User: The target is a carbonate dehydratase, or possibly one domain of it, and the binder is a 68-residue minibinder.
Target sequence: MLRENPITSWNSEKKSPSVSEEAYVDPSAVLIGDVRIDKGVYVAPQVVLRADEGSPIVIGEGTNVQDGVIMHALLGTKIVVGPNCSIAHGAILHGPVELEEDIFVGFRVLLFKCRIGKGSFIGHCASVSGVDLPSSVKVPERGFVKSETGVSALDTISEEEREFKKEVLRVNGELAKGYLALA
Starting binder: GGGALGQLDENSEDFQEMMEFFENFKDYLSEEDLSEQFRMMFEDMDEETRELYVEAAQELWAADQAAQ

Modelled complex:
Amino acid sequence: MLRENPITSWNSEKKSPSVSEEAYVDPSAVLIGDVRIDKGVYVAPQVVLRADEGSPIVIGEGTNVQDGVIMHALLGTKIVVGPNCSIAHGAILHGPVELEEDIFVGFRVLLFKCRIGKGSFIGHCASVSGVDLPSSVKVPERGFVKSETGVSALDTISEEEREFKKEVLRVNGELAKGYLALA
Amino acid sequence: GGGALGQLDENSEDFQEMMEFFENFKDYLSEEDLSEQFRMMFEDMDEETRELYVEAAQELWAADQAAQ
């Protein structure tokens, strides 16, 4: 379901989601306002991308957004997900959030006030808040990263994790093409 | 006052971090999930102080539910 954002005292402009013809958005997903979906993107069932305060949500080429993911772009912020990211089941991104590219965000991960560097891997049920992560690091499962000390303690992503990300991208990319062929 | 909220320094950086996280995620998480997040957030604190923050978050949750 695609909807316009409301008019408010701070935002007089109604915008509708913009979805590439080469992206697949499940009918049960709810996209509101300035949401921009690039080609090759897969948006799974029950996803909510809510840009209803006048701030954009941008999903880059080839990214998959899995079941039940929620994104909310607060006033004066934005959510920008670069290309070839995987946002796994039930993750919540609360703006401002920026993912550079080739990032895996595990299921039920919480992201807030962060920029995540290229190639990083955020383990299942982890949280990142108020700090930026460099490239190619791993946040362990259930880790909570909120300080520069926590960032500097992170290990580099492993070869196994790198291969896992490629497989997730491959599978979801094929699903996107498959669903588009059914339309 | 009483309760865990009254025992914490409202001007501390830790308290402000808890409040900001609570306000931004309370509508998406259960009380149990929020409690677990605060245990994770304050993992490096001594156990007594950490549980005080968790109890404070539960008090915030209850107050927020009553106001809805």
What is the site like?

Advisor: The target's strands present Ile70, Ile92, His94, Leu110 and Phe112, with Phe144 on a nearby loop. Its Arg50, Arg108, Lys113, Arg142 and Lys146 add positive charge. The binder meets this surface with its first two helices and the loop between them. Every structure and outcome here is computed, not measured.

User: Is the Tyr28Phe design predicted to bind more strongly or more weakly than the starting one?

Advisor: Neither, it is about on par. In the binder's loop, Tyr28 hydrogen-bonds to target Arg50 and rests against Ile70 and Ile92. Phenylalanine loses that bond but keeps both isoleucines and adds His94, so the hydroxyl seems dispensable. The starting design remains the incumbent, the best so far and the base for each new design.

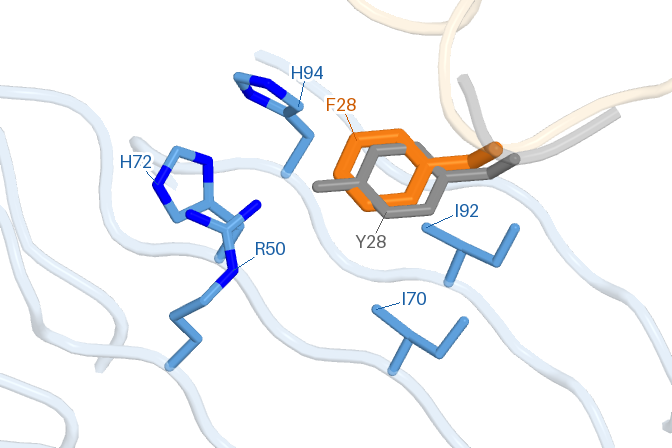
Tyr28Phe beside target Arg50, Ile70, Ile92 and His94, with the old side chain gray, the new one orange and target residues blue. The close-ups each come from a single predicted structure, whose polar contacts are dashed; some don't hold up in repeat predictions, and the text doesn't count them.

User: If the binder carried Asp14Ser, would binding get stronger?

Advisor: No, predicted binding stays about the same. Asp14, in helix 1, only grazes target Lys146, and serine makes no lasting contact. Binder Glu20 also stops packing against target Lys113, apparently at little cost. The incumbent stays.

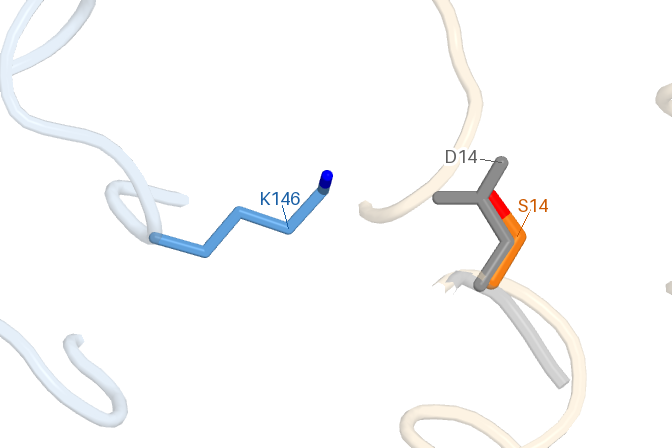
Asp14Ser near target Lys146.

User: Is Asp33Glu/Arg50Leu bad news for binding?

Advisor: It is neutral news in the prediction. Either acid at position 33, in helix 2, forms a salt bridge with target Arg108, so the extra length seems tolerated. The binder's own position 50, in helix 3, has no stable target contact as arginine or leucine. Neither mutation is kept.

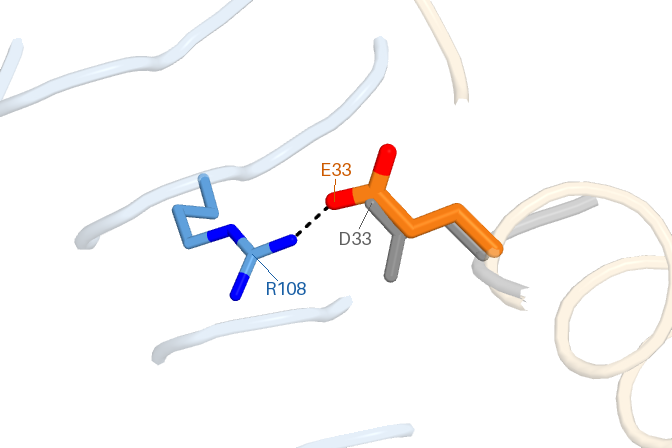
Asp33Glu beside target Arg108.

User: Would Tyr28Asp/Met40Ala help or hurt the interaction?

Advisor: It is predicted to hurt badly, leaving no reliable bound arrangement. The loop gives up its ring against target Ile70 and Ile92, while helix 2 loses the methionine lying on Arg142 and Phe144. Both replacements probably leave hydrophobic surface uncovered, though their effects cannot be separated. The pair is dropped.

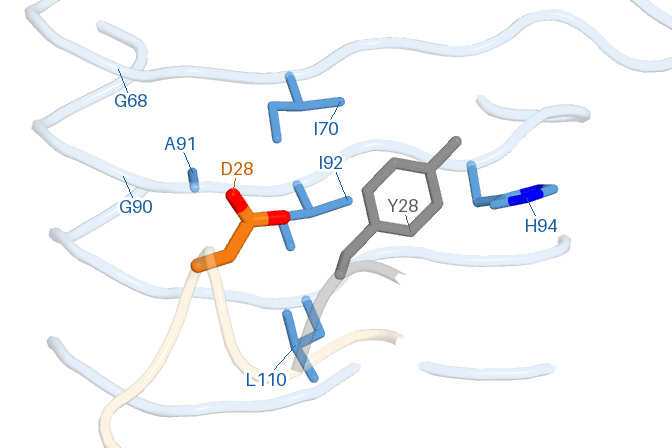
Tyr28Asp laid onto the earlier pose, with target Ile70, Ile92, His94 and Leu110.

User: My colleague thinks Glu17Tyr/Glu20Met binds more poorly than the incumbent. Is that so?

Advisor: Yes, predicted binding is far poorer, and the binder cannot be placed with confidence. These helix 1 glutamates pair with target Lys146 and Lys113 respectively, and Glu20 also lies against Phe112. Uncharged replacements cannot make either salt bridge, a plausible cause. The incumbent stands.

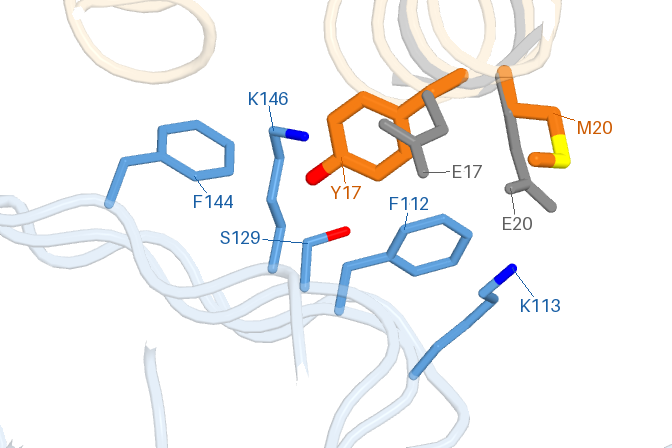
Glu17Tyr/Glu20Met laid onto the earlier pose, with target Phe112, Lys113 and Lys146.

User: What does Gln37Glu/Met41Ile do to the strength of the complex?

Advisor: It weakens the modelled complex greatly, and no trustworthy pose emerges. In helix 2, Gln37 touches target Leu110 and hydrogen-bonds to Ser127, while Met41 reaches Phe144 and Lys146. An acid may sit poorly beside Leu110, or branched isoleucine may lack methionine's reach. Both are discarded.

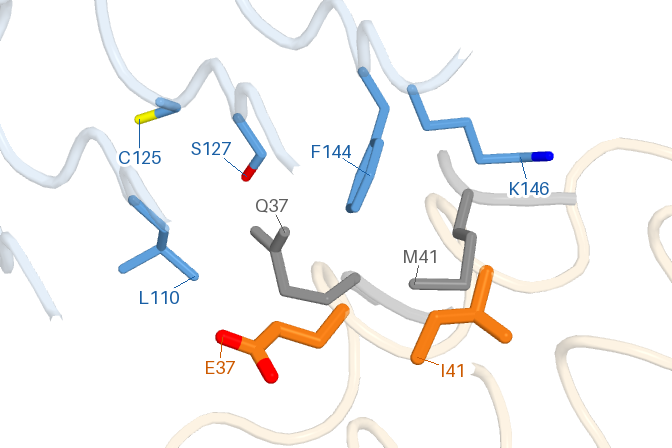
Gln37Glu/Met41Ile laid onto the earlier pose, with target Leu110, Ser127, Phe144 and Lys146.

User: Is Glu20Arg/Glu36Lys a stronger or weaker binder than the incumbent?

Advisor: Far weaker by prediction, with no dependable pose. Glu20 in helix 1 pairs with target Lys113, and Glu36 in helix 2 with Arg142. Reversing both charges probably turns two attractions into repulsions, and the design is set aside.

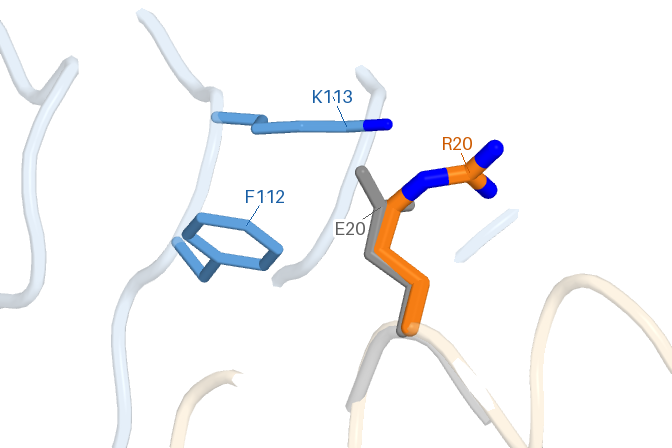
Glu20Arg laid onto the earlier pose, with target Phe112 and Lys113.

User: With Glu17Asp/Met19Arg, would binding get stronger?

Advisor: Yes, it is predicted to get stronger. Both positions are in helix 1. The shorter Asp17 keeps the salt bridge to target Lys146, and binder Asp14 now forms one too. Position 19 has no consistent target contact before or after. Two acids sharing the lysine could explain the gain, but neither mutation is tested alone. This design becomes the incumbent.

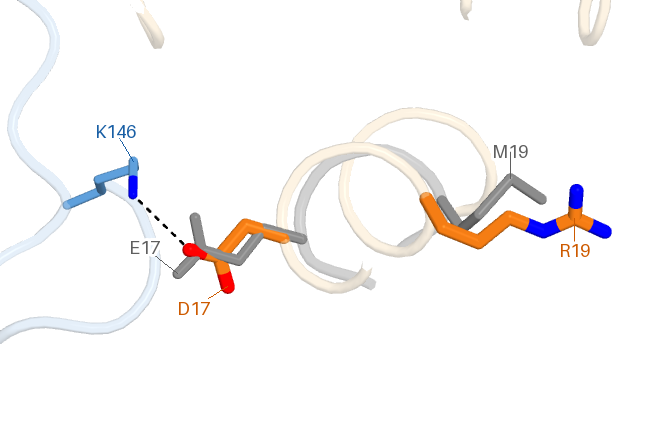
Glu17Asp/Met19Arg with target Lys146.

User: Does Asp17Val/Asp33Thr spell trouble for binding?

Advisor: Yes, predicted binding suffers heavily and the binder's placement becomes uncertain. The mutations remove the acids that pair with target Lys146 and Arg108. Valine and threonine also branch close to the backbone, which helices tend to disfavor, so lost charge may not be the only cause. Neither is carried forward.

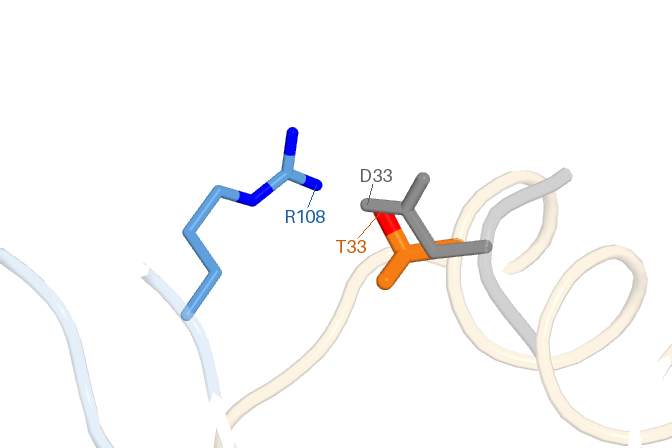
Asp33Thr near target Arg108.

User: Would Glu20Gln/Phe21Met help or hurt?

Advisor: It hurts greatly in the prediction, which finds no convincing pose. Glutamine keeps Glu20's size but lacks the charge that attracts target Lys113. Next door in helix 1, methionine replaces the ring lying on target Leu110 and Phe144. Either loss could matter, and the incumbent holds.

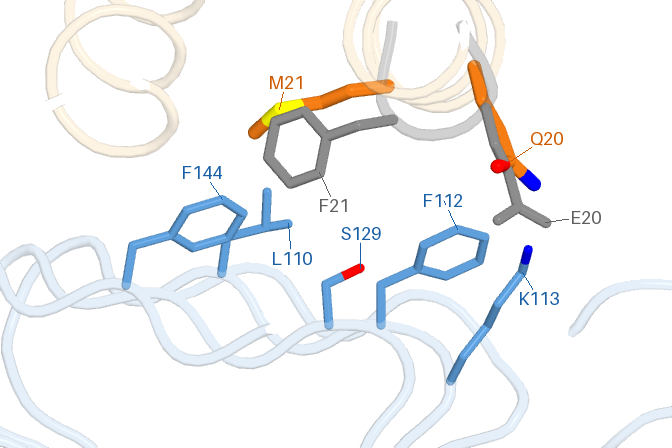
Glu20Gln/Phe21Met with target Leu110, Phe112, Lys113 and Phe144.

User: Is my colleague right that Glu20Asp/Asp33Gly binds more poorly than the incumbent?

Advisor: Yes, it is expected to bind far more poorly, and no pose is well supported. Aspartate keeps the charge at position 20 but may fall short of target Lys113 and Phe112. Glycine removes the partner of target Arg108 and may loosen helix 2. The pair is not kept.

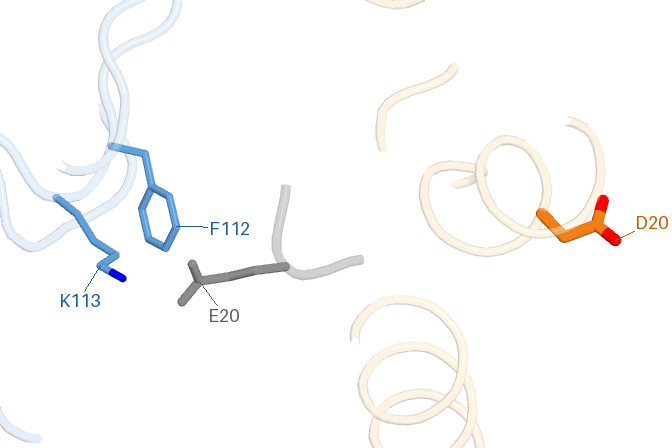
Glu20Asp laid onto the earlier pose, with target Phe112 and Lys113.

User: What does Met41Val/Phe42Glu do to the complex?

Advisor: It sharply weakens predicted binding, leaving the pose unresolved. In helix 2, Met41 covers target Phe144 and Lys146, and Phe42 also leans on that lysine. Valine is shorter and glutamate far more polar, so lost packing is a likely cause, even with a positive charge nearby. The incumbent is unchanged.

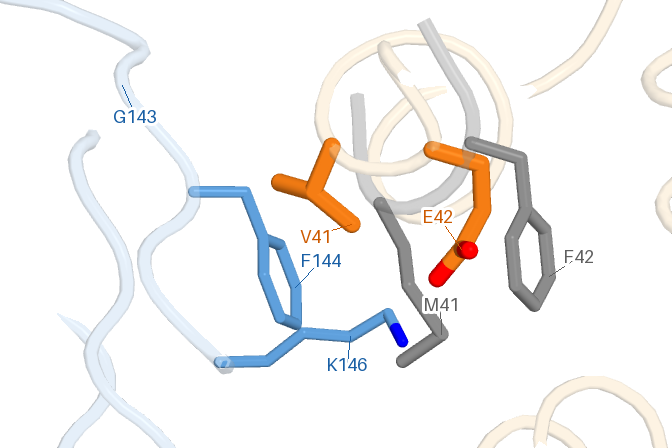
Met41Val/Phe42Glu laid onto the earlier pose, with target Gly143, Phe144 and Lys146.

User: Is the Asn24Ala design stronger or weaker than the incumbent?

Advisor: Stronger, as predicted. Asn24, in helix 1, sits against target His94 and Phe112 and makes a backbone hydrogen bond with His94. Alanine loses the bond but still touches both rings. Binder Phe21 gains target Ser129, while Glu20 leaves Phe112. A small, helix-favoring residue may let this helix settle more snugly. Asn24Ala joins Glu17Asp/Met19Arg in the new incumbent.

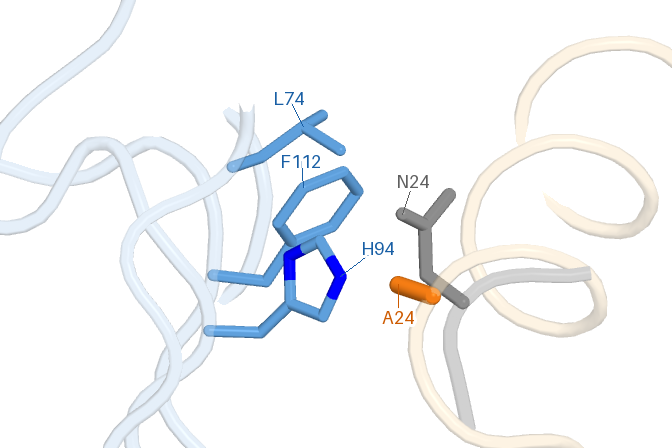
Asn24Ala with target Leu74, His94 and Phe112.

User: If the binder carried Phe21Leu, would binding get stronger?

Advisor: No, it is predicted to weaken instead. From helix 1, Phe21 spans target Leu110, Ser129 and Phe144, whereas leucine keeps only Phe144. Being hydrophobic is apparently not enough without the ring's breadth. Phe21 stays.

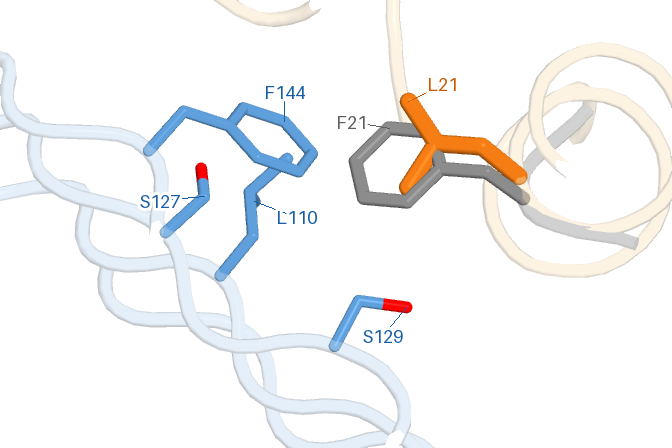
Phe21Leu with target Leu110, Ser129 and Phe144.

User: Is Phe25Leu/Gln37Lys bad news for binding?

Advisor: Yes, predicted binding falls steeply. Phe25, in helix 1, covers target Ile92, His94, Leu110 and Phe112, but leucine reaches only Leu110. Lys37 keeps glutamine's contacts with target Leu110 and Ser127 and adds a hydrogen bond to the Cys125 backbone. The binder shifts, parting its Asp17 from Lys146 and its Phe21 from Leu110. The missing ring is a likely cause, though the lysine may contribute. Both are dropped.

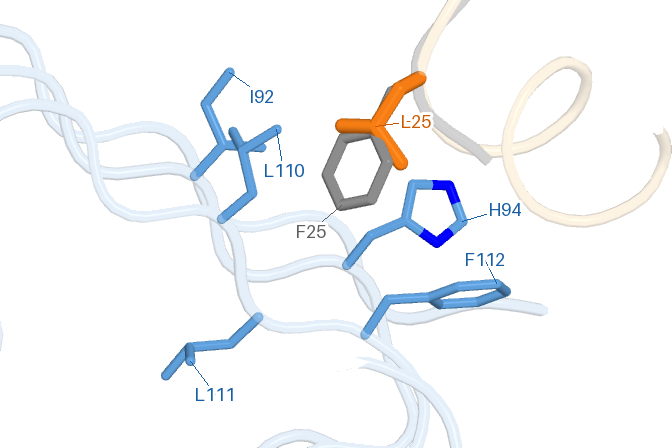
Phe25Leu with target Ile92, His94, Leu110 and Phe112.

User: Would Phe21Met/Glu36Gln help or hurt?

Advisor: It is predicted to hurt. Met21 holds target Leu110 and Phe144 but misses Ser129. In helix 2, neutral Gln36 gives up the salt bridge to target Arg142, and binder Asp17 loses its bridge to Lys146. Reduced packing and lost charge pairing may both count. Since Met21 still allows a pose here, Glu20Gln may well contribute to the larger drop with Glu20Gln/Phe21Met. The incumbent stays.

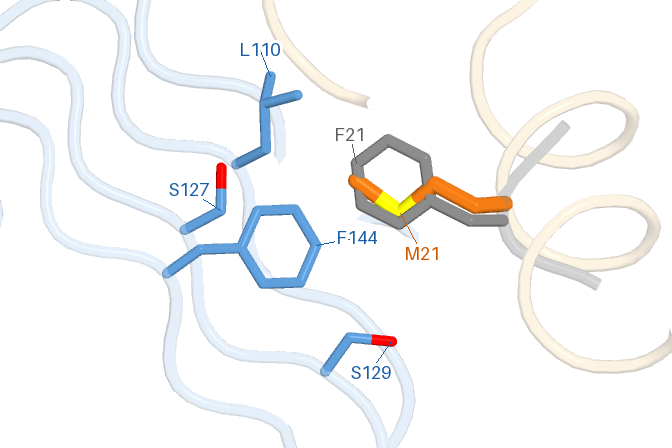
Phe21Met with target Leu110, Ser129 and Phe144.

User: Which design comes out best?

Advisor: The one carrying Glu17Asp/Met19Arg/Asn24Ala. Its predicted binding is far better than the starting design's, and its interface is modelled with confidence.
Final sequence: GGGALGQLDENSEDFQDMREFFEAFKDYLSEEDLSEQFRMMFEDMDEETRELYVEAAQELWAADQAAQ

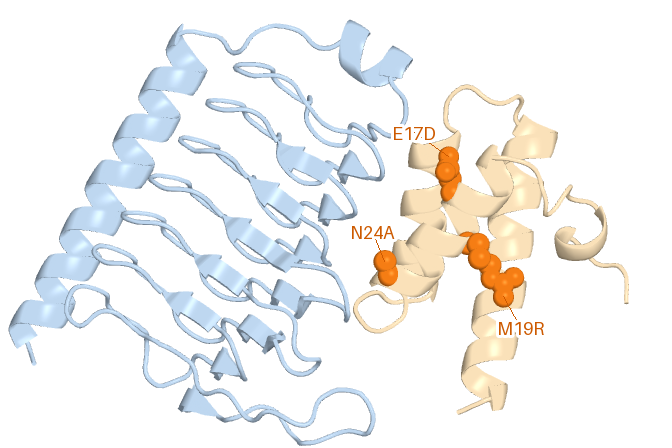
The whole final complex, with the target pale blue, the binder pale orange and the side chains that differ from the start as orange spheres.

User: What does this target want from a binder?

Advisor: The predictions favor a hydrophobic center ringed by acids. Binder Phe21 and Phe25 lay broad rings over the patch around target Leu110, and small Ala24 fits against His94 and Phe112. At position 28, either tyrosine or phenylalanine covers target Ile70 and Ile92. From helix 2, Gln37 hydrogen-bonds to target Ser127, while Met40, Met41 and Phe42 supply bulky packing around Phe144 and Lys146.

At the rim, binder Asp14 and Asp17 pair with target Lys146, Glu20 with Lys113, and Glu36 with Arg142. Position 33 accepts either acid, although its bridge to target Arg108 is not seen in the final interface.

The predictions argue against neutralizing or reversing the acids at 17, 20, 33 and 36, and against shrinking the large hydrophobic side chains. Most of that evidence comes from paired mutations, so it is firmest at positions 21 and 24, where single mutations change the outcome.